Engineer: A loop isoleucine, set among mostly polar neighbours, marks the site on our target, an HTH crp-type domain-containing protein from Gammaproteobacteria.

The target sequence is: MIALLEDVTFSAIDTRLSKVLLAEESGIITLTHQELATKLGSAREVISRHLKRFEAYGWVSLNRGTVTLLDTEALGKIADKH

The starting design, an 83-residue minibinder, is: SRAARILLKQAKVVLKDGSEDIVNSFLASAKYVLKKAEREGESKKVIKYTKKLIKYAKKLLKEPGSKKIMKKILKTAKKVAKQ

Predicted complex (target, then binder):
Amino acid sequence: MIALLEDVTFSAIDTRLSKVLLAEESGIITLTHQELATKLGSAREVISRHLKRFEAYGWVSLNRGTVTLLDTEALGKIADKH
Amino acid sequence: SRAARILLKQAKVVLKDGSEDIVNSFLASAKYVLKKAEREGESKKVIKYTKKLIKYAKKLLKEPGSKKIMKKILKTAKKVAKQ
């Protein structure tokens, strides 16, 4: 059982973030967390927190200067929740 | 598979921009693909070629900008995608 999902609600920010990430066909996003935040109309700290959650789930890898998509199927399900 | 197709697209990015950040991203993705392939019982060829991709990516980090290694990454990623 995936215990991390039992008490977690995904917000509109998660949906919008997932969509922006999936728009990069290569799966390597070279936007900074600040640039992603600007694109989403959110604060950098909020976007960083959501990305760290995605990393904890194993859906992305966070490296210096990049977000790398790992589990695009999982991200796609979040992106489709509206 | 979808993961293999994405890995091929990432290999093309490595060939175009072999910077440390891009190669590290590719390495992370290749490790994920290997872990998934082993868990799901993928063909021995998928596992073999993905292990080669990891080895080449690590070598490229030690020899930045090596077009020889970048071309090997692309060729091997194409083999993974064909499986």

How do they meet?

Analyst: That isoleucine is target Ile28, and binder Gln10, Ile22 and Ser25 gather around it from the first two helices. All structures and binding outcomes here are computed, with no experiment behind them. Each candidate is made from the template, meaning the best design so far.

Engineer: Binder Lys9 lies against target Glu25 and Ser26, forming a salt bridge with the glutamate, while Ile22 rests on target Ile28. Is K9R+I22E predicted to bind more strongly?

Analyst: No, far more weakly, with no reliable pose predicted. Putting a carboxylate against a hydrophobic side chain may be costly, though either edit could be responsible.

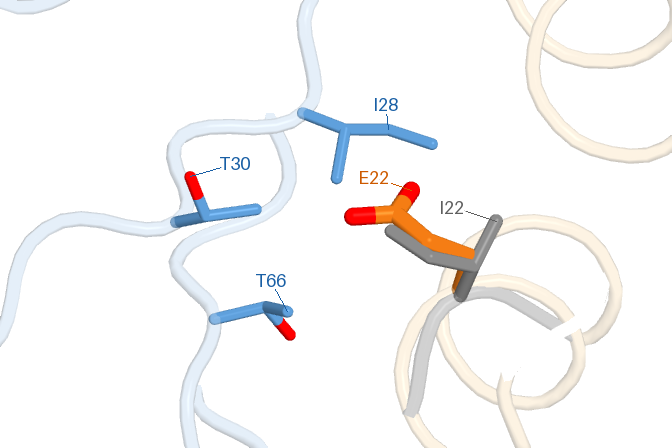
I22E is overlaid on the template's pose, with the old side chain gray, the new one orange, and target Ile28, Thr30 and Thr66 blue. These views use one predicted model apiece and draw its polar contacts as dashes; the text follows the consensus of the predictions, so the two can differ.

Engineer: Binder Asp21 touches target Arg64. Binder Ser25 sits against target Ile28 and Thr68 and hydrogen-bonds to Thr66 and Thr68. Should I expect D21E+S25D to boost binding?

Analyst: No, expect a steep decline and no dependable placement. Aspartate may be too large and charged for the serine's niche, but the longer side chain at 21 could also matter.

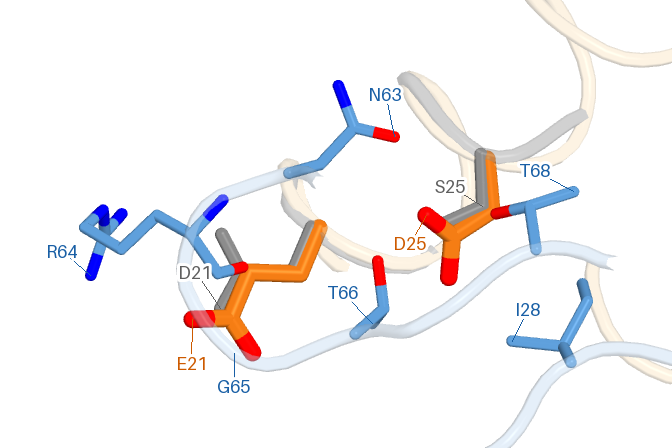
D21E+S25D is overlaid on the template's pose near target Ile28, Arg64, Thr66 and Thr68.

Engineer: Binder Gln10 hydrogen-bonds to the backbone of target Ser26 and leans on Ile28. Binder Ser29 only grazes target Thr68, Leu69 and Leu70. What happens with Q10Y+S29D?

Analyst: Predicted binding deteriorates sharply, and the pose becomes uncertain. Losing the glutamine's backbone bond is one plausible cause, and placing a charge near the target leucines is another.

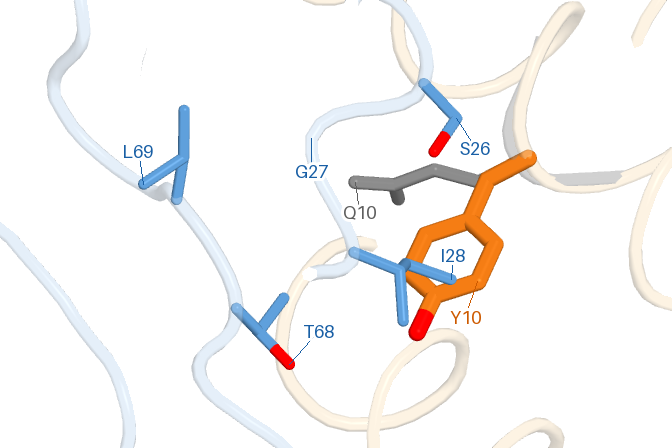
Q10Y is overlaid on the template's pose near target Ser26, Gly27 and Ile28.

Engineer: Q10Y+Y32L replaces that glutamine along with binder Tyr32, which covers target Leu70 and Asp71. Keep or toss?

Analyst: Toss; computed binding is much worse, with no convincing pose. Leucine may not replace the ring's broad surface, although its effect can't be separated from that of Q10Y.

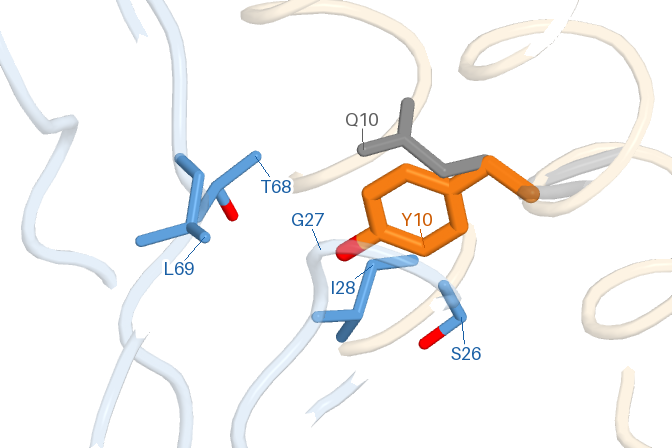
Q10Y is laid onto the template's pose beside target Ile28, Thr68 and Leu69.

Engineer: Binder Ile6 rests on target Thr72. Does I6L+Q10E, which also replaces the amide bonded to target Ser26, weaken or strengthen the modelled association?

Analyst: It greatly weakens it in the prediction, leaving no settled pose. Glutamate has glutamine's shape but cannot donate a hydrogen bond, which could matter beside a backbone carbonyl.

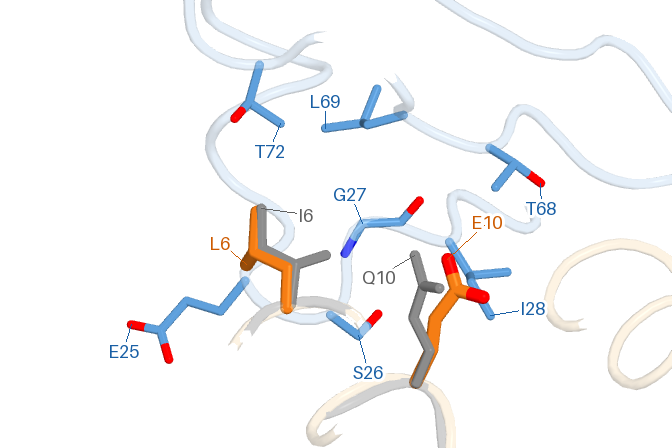
I6L+Q10E is overlaid on the template's pose near target Ser26, Ile28 and Thr72.

Engineer: Q10N+S29E changes the same glutamine and the serine skimming target Thr68 to Leu70. Is it predicted to bind more strongly?

Analyst: No, it is predicted to bind much more weakly, without a trustworthy pose. Asparagine keeps the amide but may fall short of the target backbone, and glutamate may crowd binder position 29.

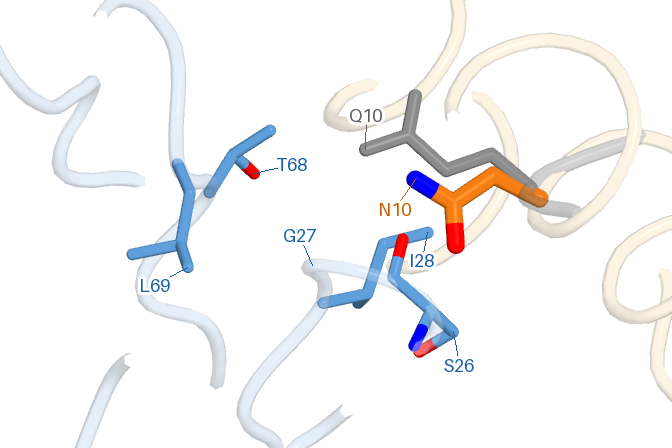
Q10N is overlaid on the template's pose near target Ser26, Gly27 and Ile28.

Engineer: Binder Ile22 meets target Ile28, and binder Tyr32 meets target Leu70 and Asp71. Should I expect a boost from I22K+Y32L?

Analyst: No, expect a large decline, with the binder's position unresolved. Both edits presumably disturb hydrophobic packing, though their shares of the loss are unknown.

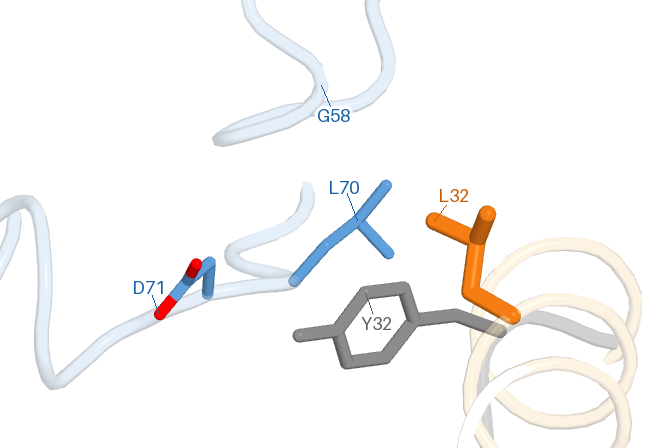
Y32L is overlaid on the template's pose near target Gly58, Leu70 and Asp71.

Engineer: What happens with Q10K alone, replacing the glutamine that contacts target Ser26 and Ile28?

Analyst: Computed binding falls a long way, and no clear pose emerges. Lysine can donate hydrogen bonds, so I infer that the site favors the neutral, flat amide in particular. The starting design remains the template.

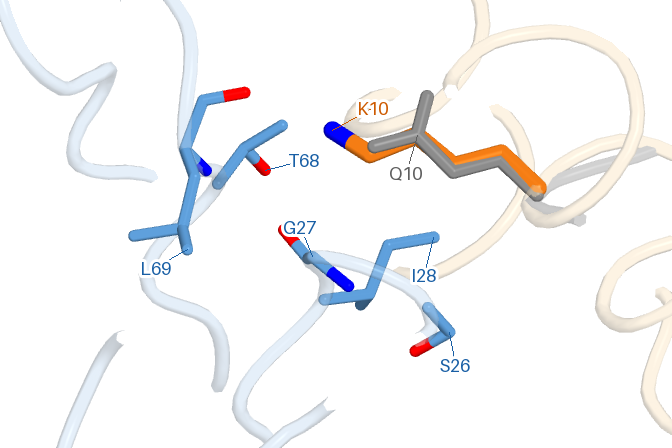
Q10K is overlaid on the template's pose near target Ser26, Ile28 and Leu69.

Engineer: Binder Val13 just brushes target Ser26, and binder Met70, on the fourth helix, has no lasting target contact. V13Y+M70Q: keep or toss?

Analyst: Keep; predicted binding improves. Tyr13 spreads over target Ser26, Ile28 and Thr30, and binder Gln10 gains contact with target Gly27. Binder Gln70 still makes no steady contact, so the ring's wider coverage is the likelier explanation, though neither edit is isolated. Both enter the template.

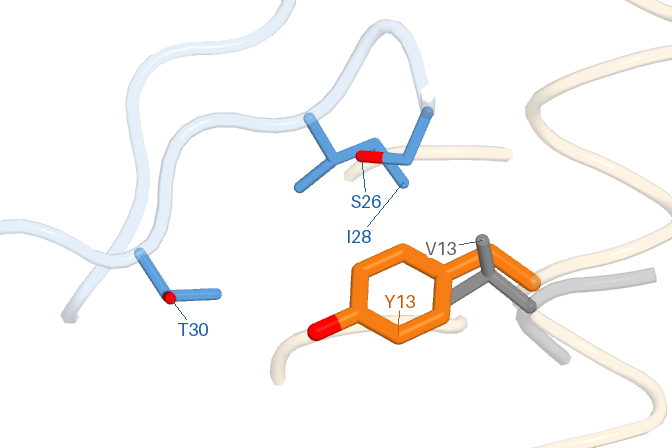
V13Y is shown with target Ser26, Ile28 and Thr30.

Engineer: Binder Tyr13 covers that patch, and Asp21 now forms a salt bridge with target Arg64. Does Y13H+D21E weaken or strengthen the modelled association?

Analyst: It weakens the modelled association greatly. His13 hydrogen-bonds to target Ser26 and still touches Ser26 and Ile28, but misses Thr30. Glu21 only skims target Arg64 and Thr66. The new bond apparently cannot make up for the lost coverage and salt bridge.

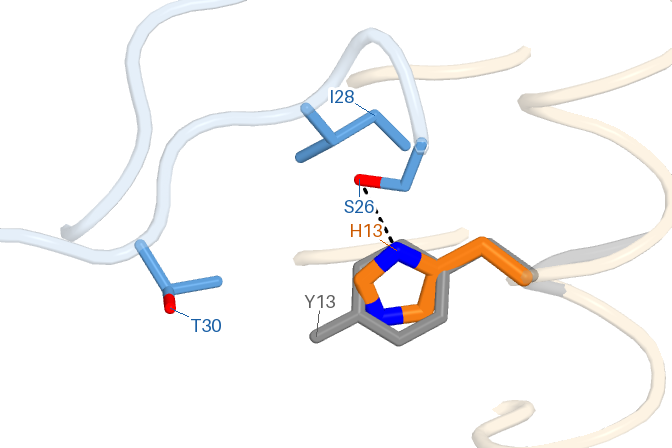
Y13H is shown with target Ser26, Ile28 and Thr30.

Engineer: In this template, binder Tyr32 lies on target Leu70. Is Y32D predicted to bind more strongly?

Analyst: No, far more weakly, and the predicted pose is unreliable. A short, charged side chain is probably a poor substitute for a ring against leucine.

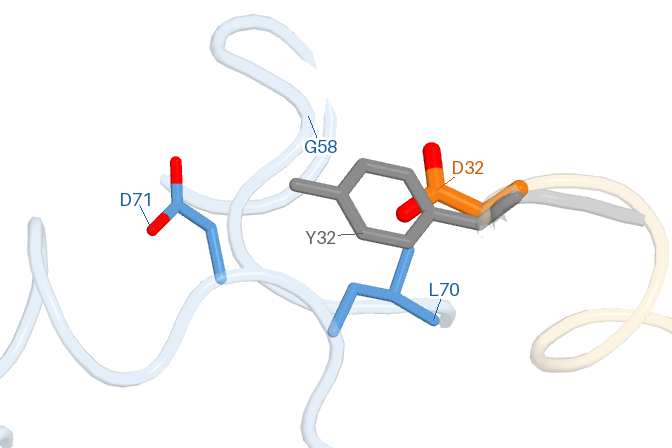
Y32D is overlaid on the template's pose near target Gly58, Leu70 and Asp71.

Engineer: Binder Ser29 still makes only glancing contact with target Thr68, Leu69 and Leu70. Should I expect S29W to boost binding?

Analyst: No, expect a severe decline, with no well-defined pose. Light contact need not mean spare room, and tryptophan may wedge the helix away from the target.

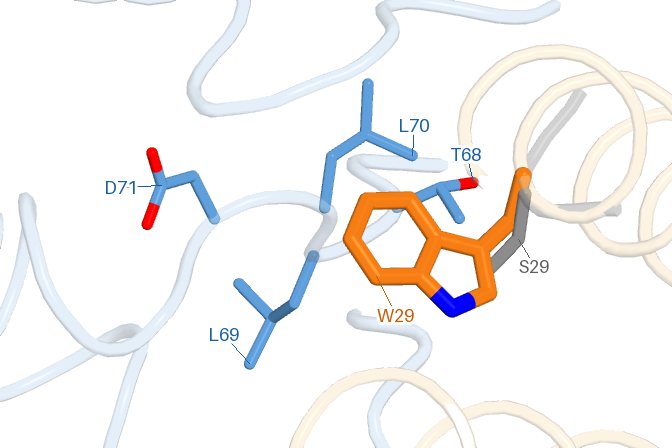
S29W is overlaid on the template's pose near target Thr68, Leu69 and Leu70.

Engineer: Binder Lys9 now scarcely reaches target Glu25 and Ser26. What happens when it changes along with that lightly touching serine, in K9R+S29T?

Analyst: Predicted binding deteriorates badly, and the binder has no credible placement. Both edits are conservative, and the faint original contacts don't explain the loss.

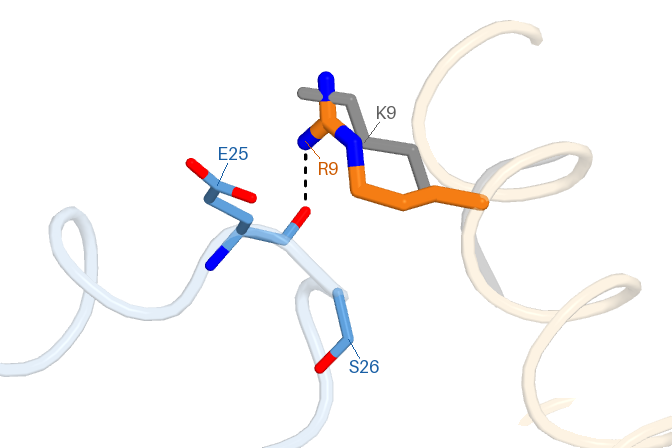
K9R is shown with target Glu25 and Ser26.

Engineer: Binder Ala28 is just within reach of target Ser61, Asn63 and Leu70. A28D: keep or toss?

Analyst: Keep; predicted binding improves greatly. Binder Asp28 hydrogen-bonds to target Ser61 and Asn63 and nestles against the serine. Their hydroxyl and amide groups likely offer donors that a carboxylate can use and a methyl group cannot. A28D joins the template.

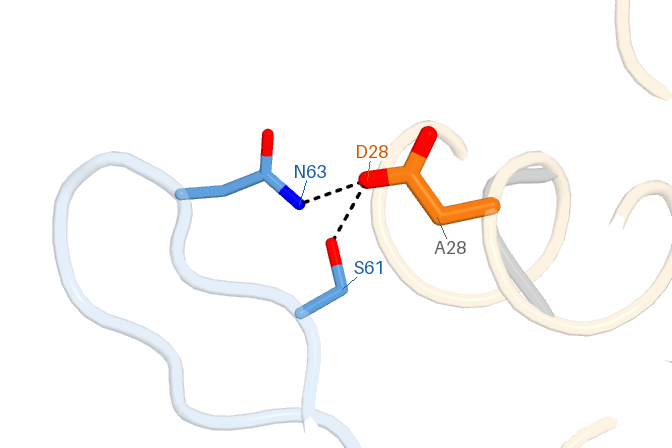
A28D is shown with target Ser61 and Asn63.

Engineer: Binder Ile6 still rests on target Thr72. Does I6L alone weaken or strengthen the modelled association?

Analyst: Neither; predicted binding is about level. Leu6 reaches target Leu69 and Leu70 as well as Thr72, while binder Tyr32 loses contact with target Asp71, so the changes may cancel. This also points toward Q10E as the trouble in the earlier pair. The template keeps Ile6.

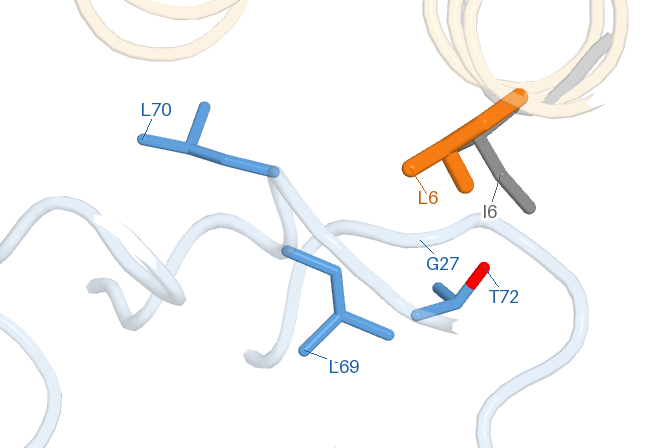
I6L is shown with target Leu69, Leu70 and Thr72.

Engineer: Take S29T by itself, at the serine grazing target Thr68 to Leu70. Is it predicted to bind more strongly?

Analyst: No, predicted binding is much weaker. Thr29 grazes the same residues, but binder Gln10 loses its backbone bonds to target Gly27 and Leu69, which the current template has, and its packing against Gly27. It bonds to the target's Ser26 backbone instead, and binder Lys9 regains its salt bridge with target Glu25. Even one extra methyl may nudge the helices into a poorer fit.

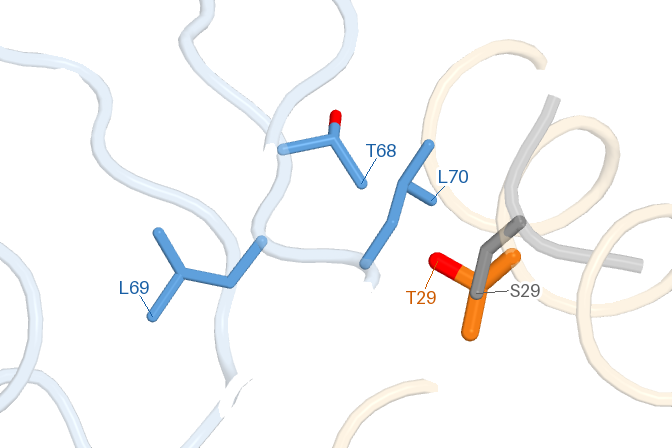
S29T is shown with target Thr68, Leu69 and Leu70.

Engineer: Binder Tyr32 lies across target Leu70 and Asp71. Should I expect a boost from Y32F?

Analyst: No, expect a large decline. Phe32 touches both residues, but the pose shifts and binder Arg2 loses contact with target Glu73. The hydroxyl seems to matter, although the contacts don't show why.

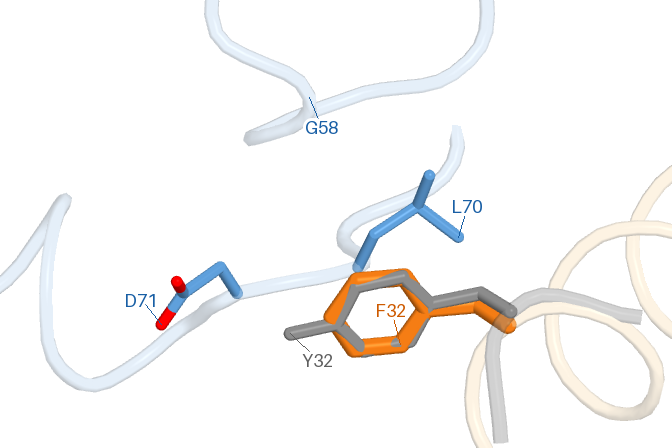
Y32F is shown with target Gly58, Leu70 and Asp71.

Engineer: Binder Gln10 bonds to the backbone of target Gly27 and Leu69 and sits against Gly27 and Ile28. What happens with Q10E alone?

Analyst: Computed binding drops sharply, with no reliable pose. The likely cause is that a hydrogen-bond donor gives way to a negative charge facing backbone carbonyls.

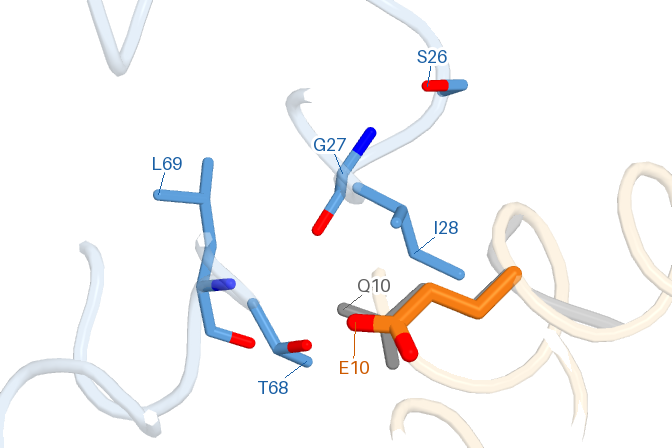
Q10E is overlaid on the template's pose near target Gly27, Ile28 and Leu69.

Engineer: Which design comes out best overall?

Analyst: The template carrying V13Y+A28D+M70Q. Its interface is modelled with confidence, and its predicted binding is far better than the starting design's.

Its sequence is: SRAARILLKQAKYVLKDGSEDIVNSFLDSAKYVLKKAEREGESKKVIKYTKKLIKYAKKLLKEPGSKKIQKKILKTAKKVAKQ

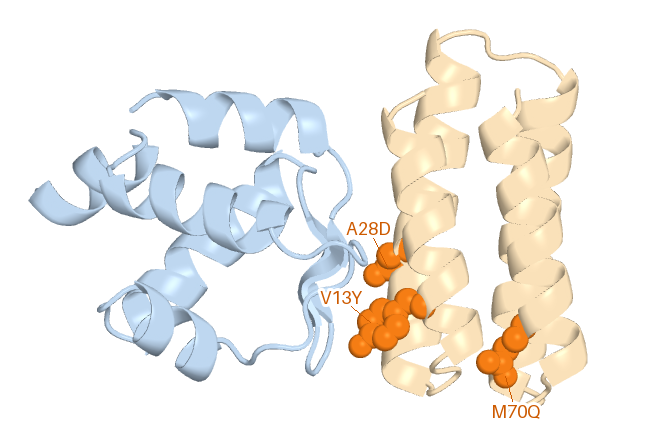
The final complex shows the target in pale blue and the binder in pale orange, with the side chains of V13Y+A28D+M70Q as orange spheres.

Engineer: So what does this target want from a binder?

Analyst: The predictions favor close packing around target Ile28, supported by well-placed hydrogen bonds. On the binder's first helix, that means glutamine at 10 to reach the target backbone, probably a broad tyrosine ring at 13, and either isoleucine or leucine at 6.

On the second helix, they favor aspartate at 28 for target Ser61 and Asn63, a small serine at 29, and tyrosine, with its hydroxyl, at 32. Binder Asp21, hydrophobic Ile22 and small, hydrogen-bonding Ser25 also look worth keeping, though that evidence comes only from paired edits.

The predictions argue against replacing binder Gln10 or Tyr32 even with close relatives, against enlarging Ser29, and, less certainly, against putting charge at 22 or 25, beside the target's isoleucine.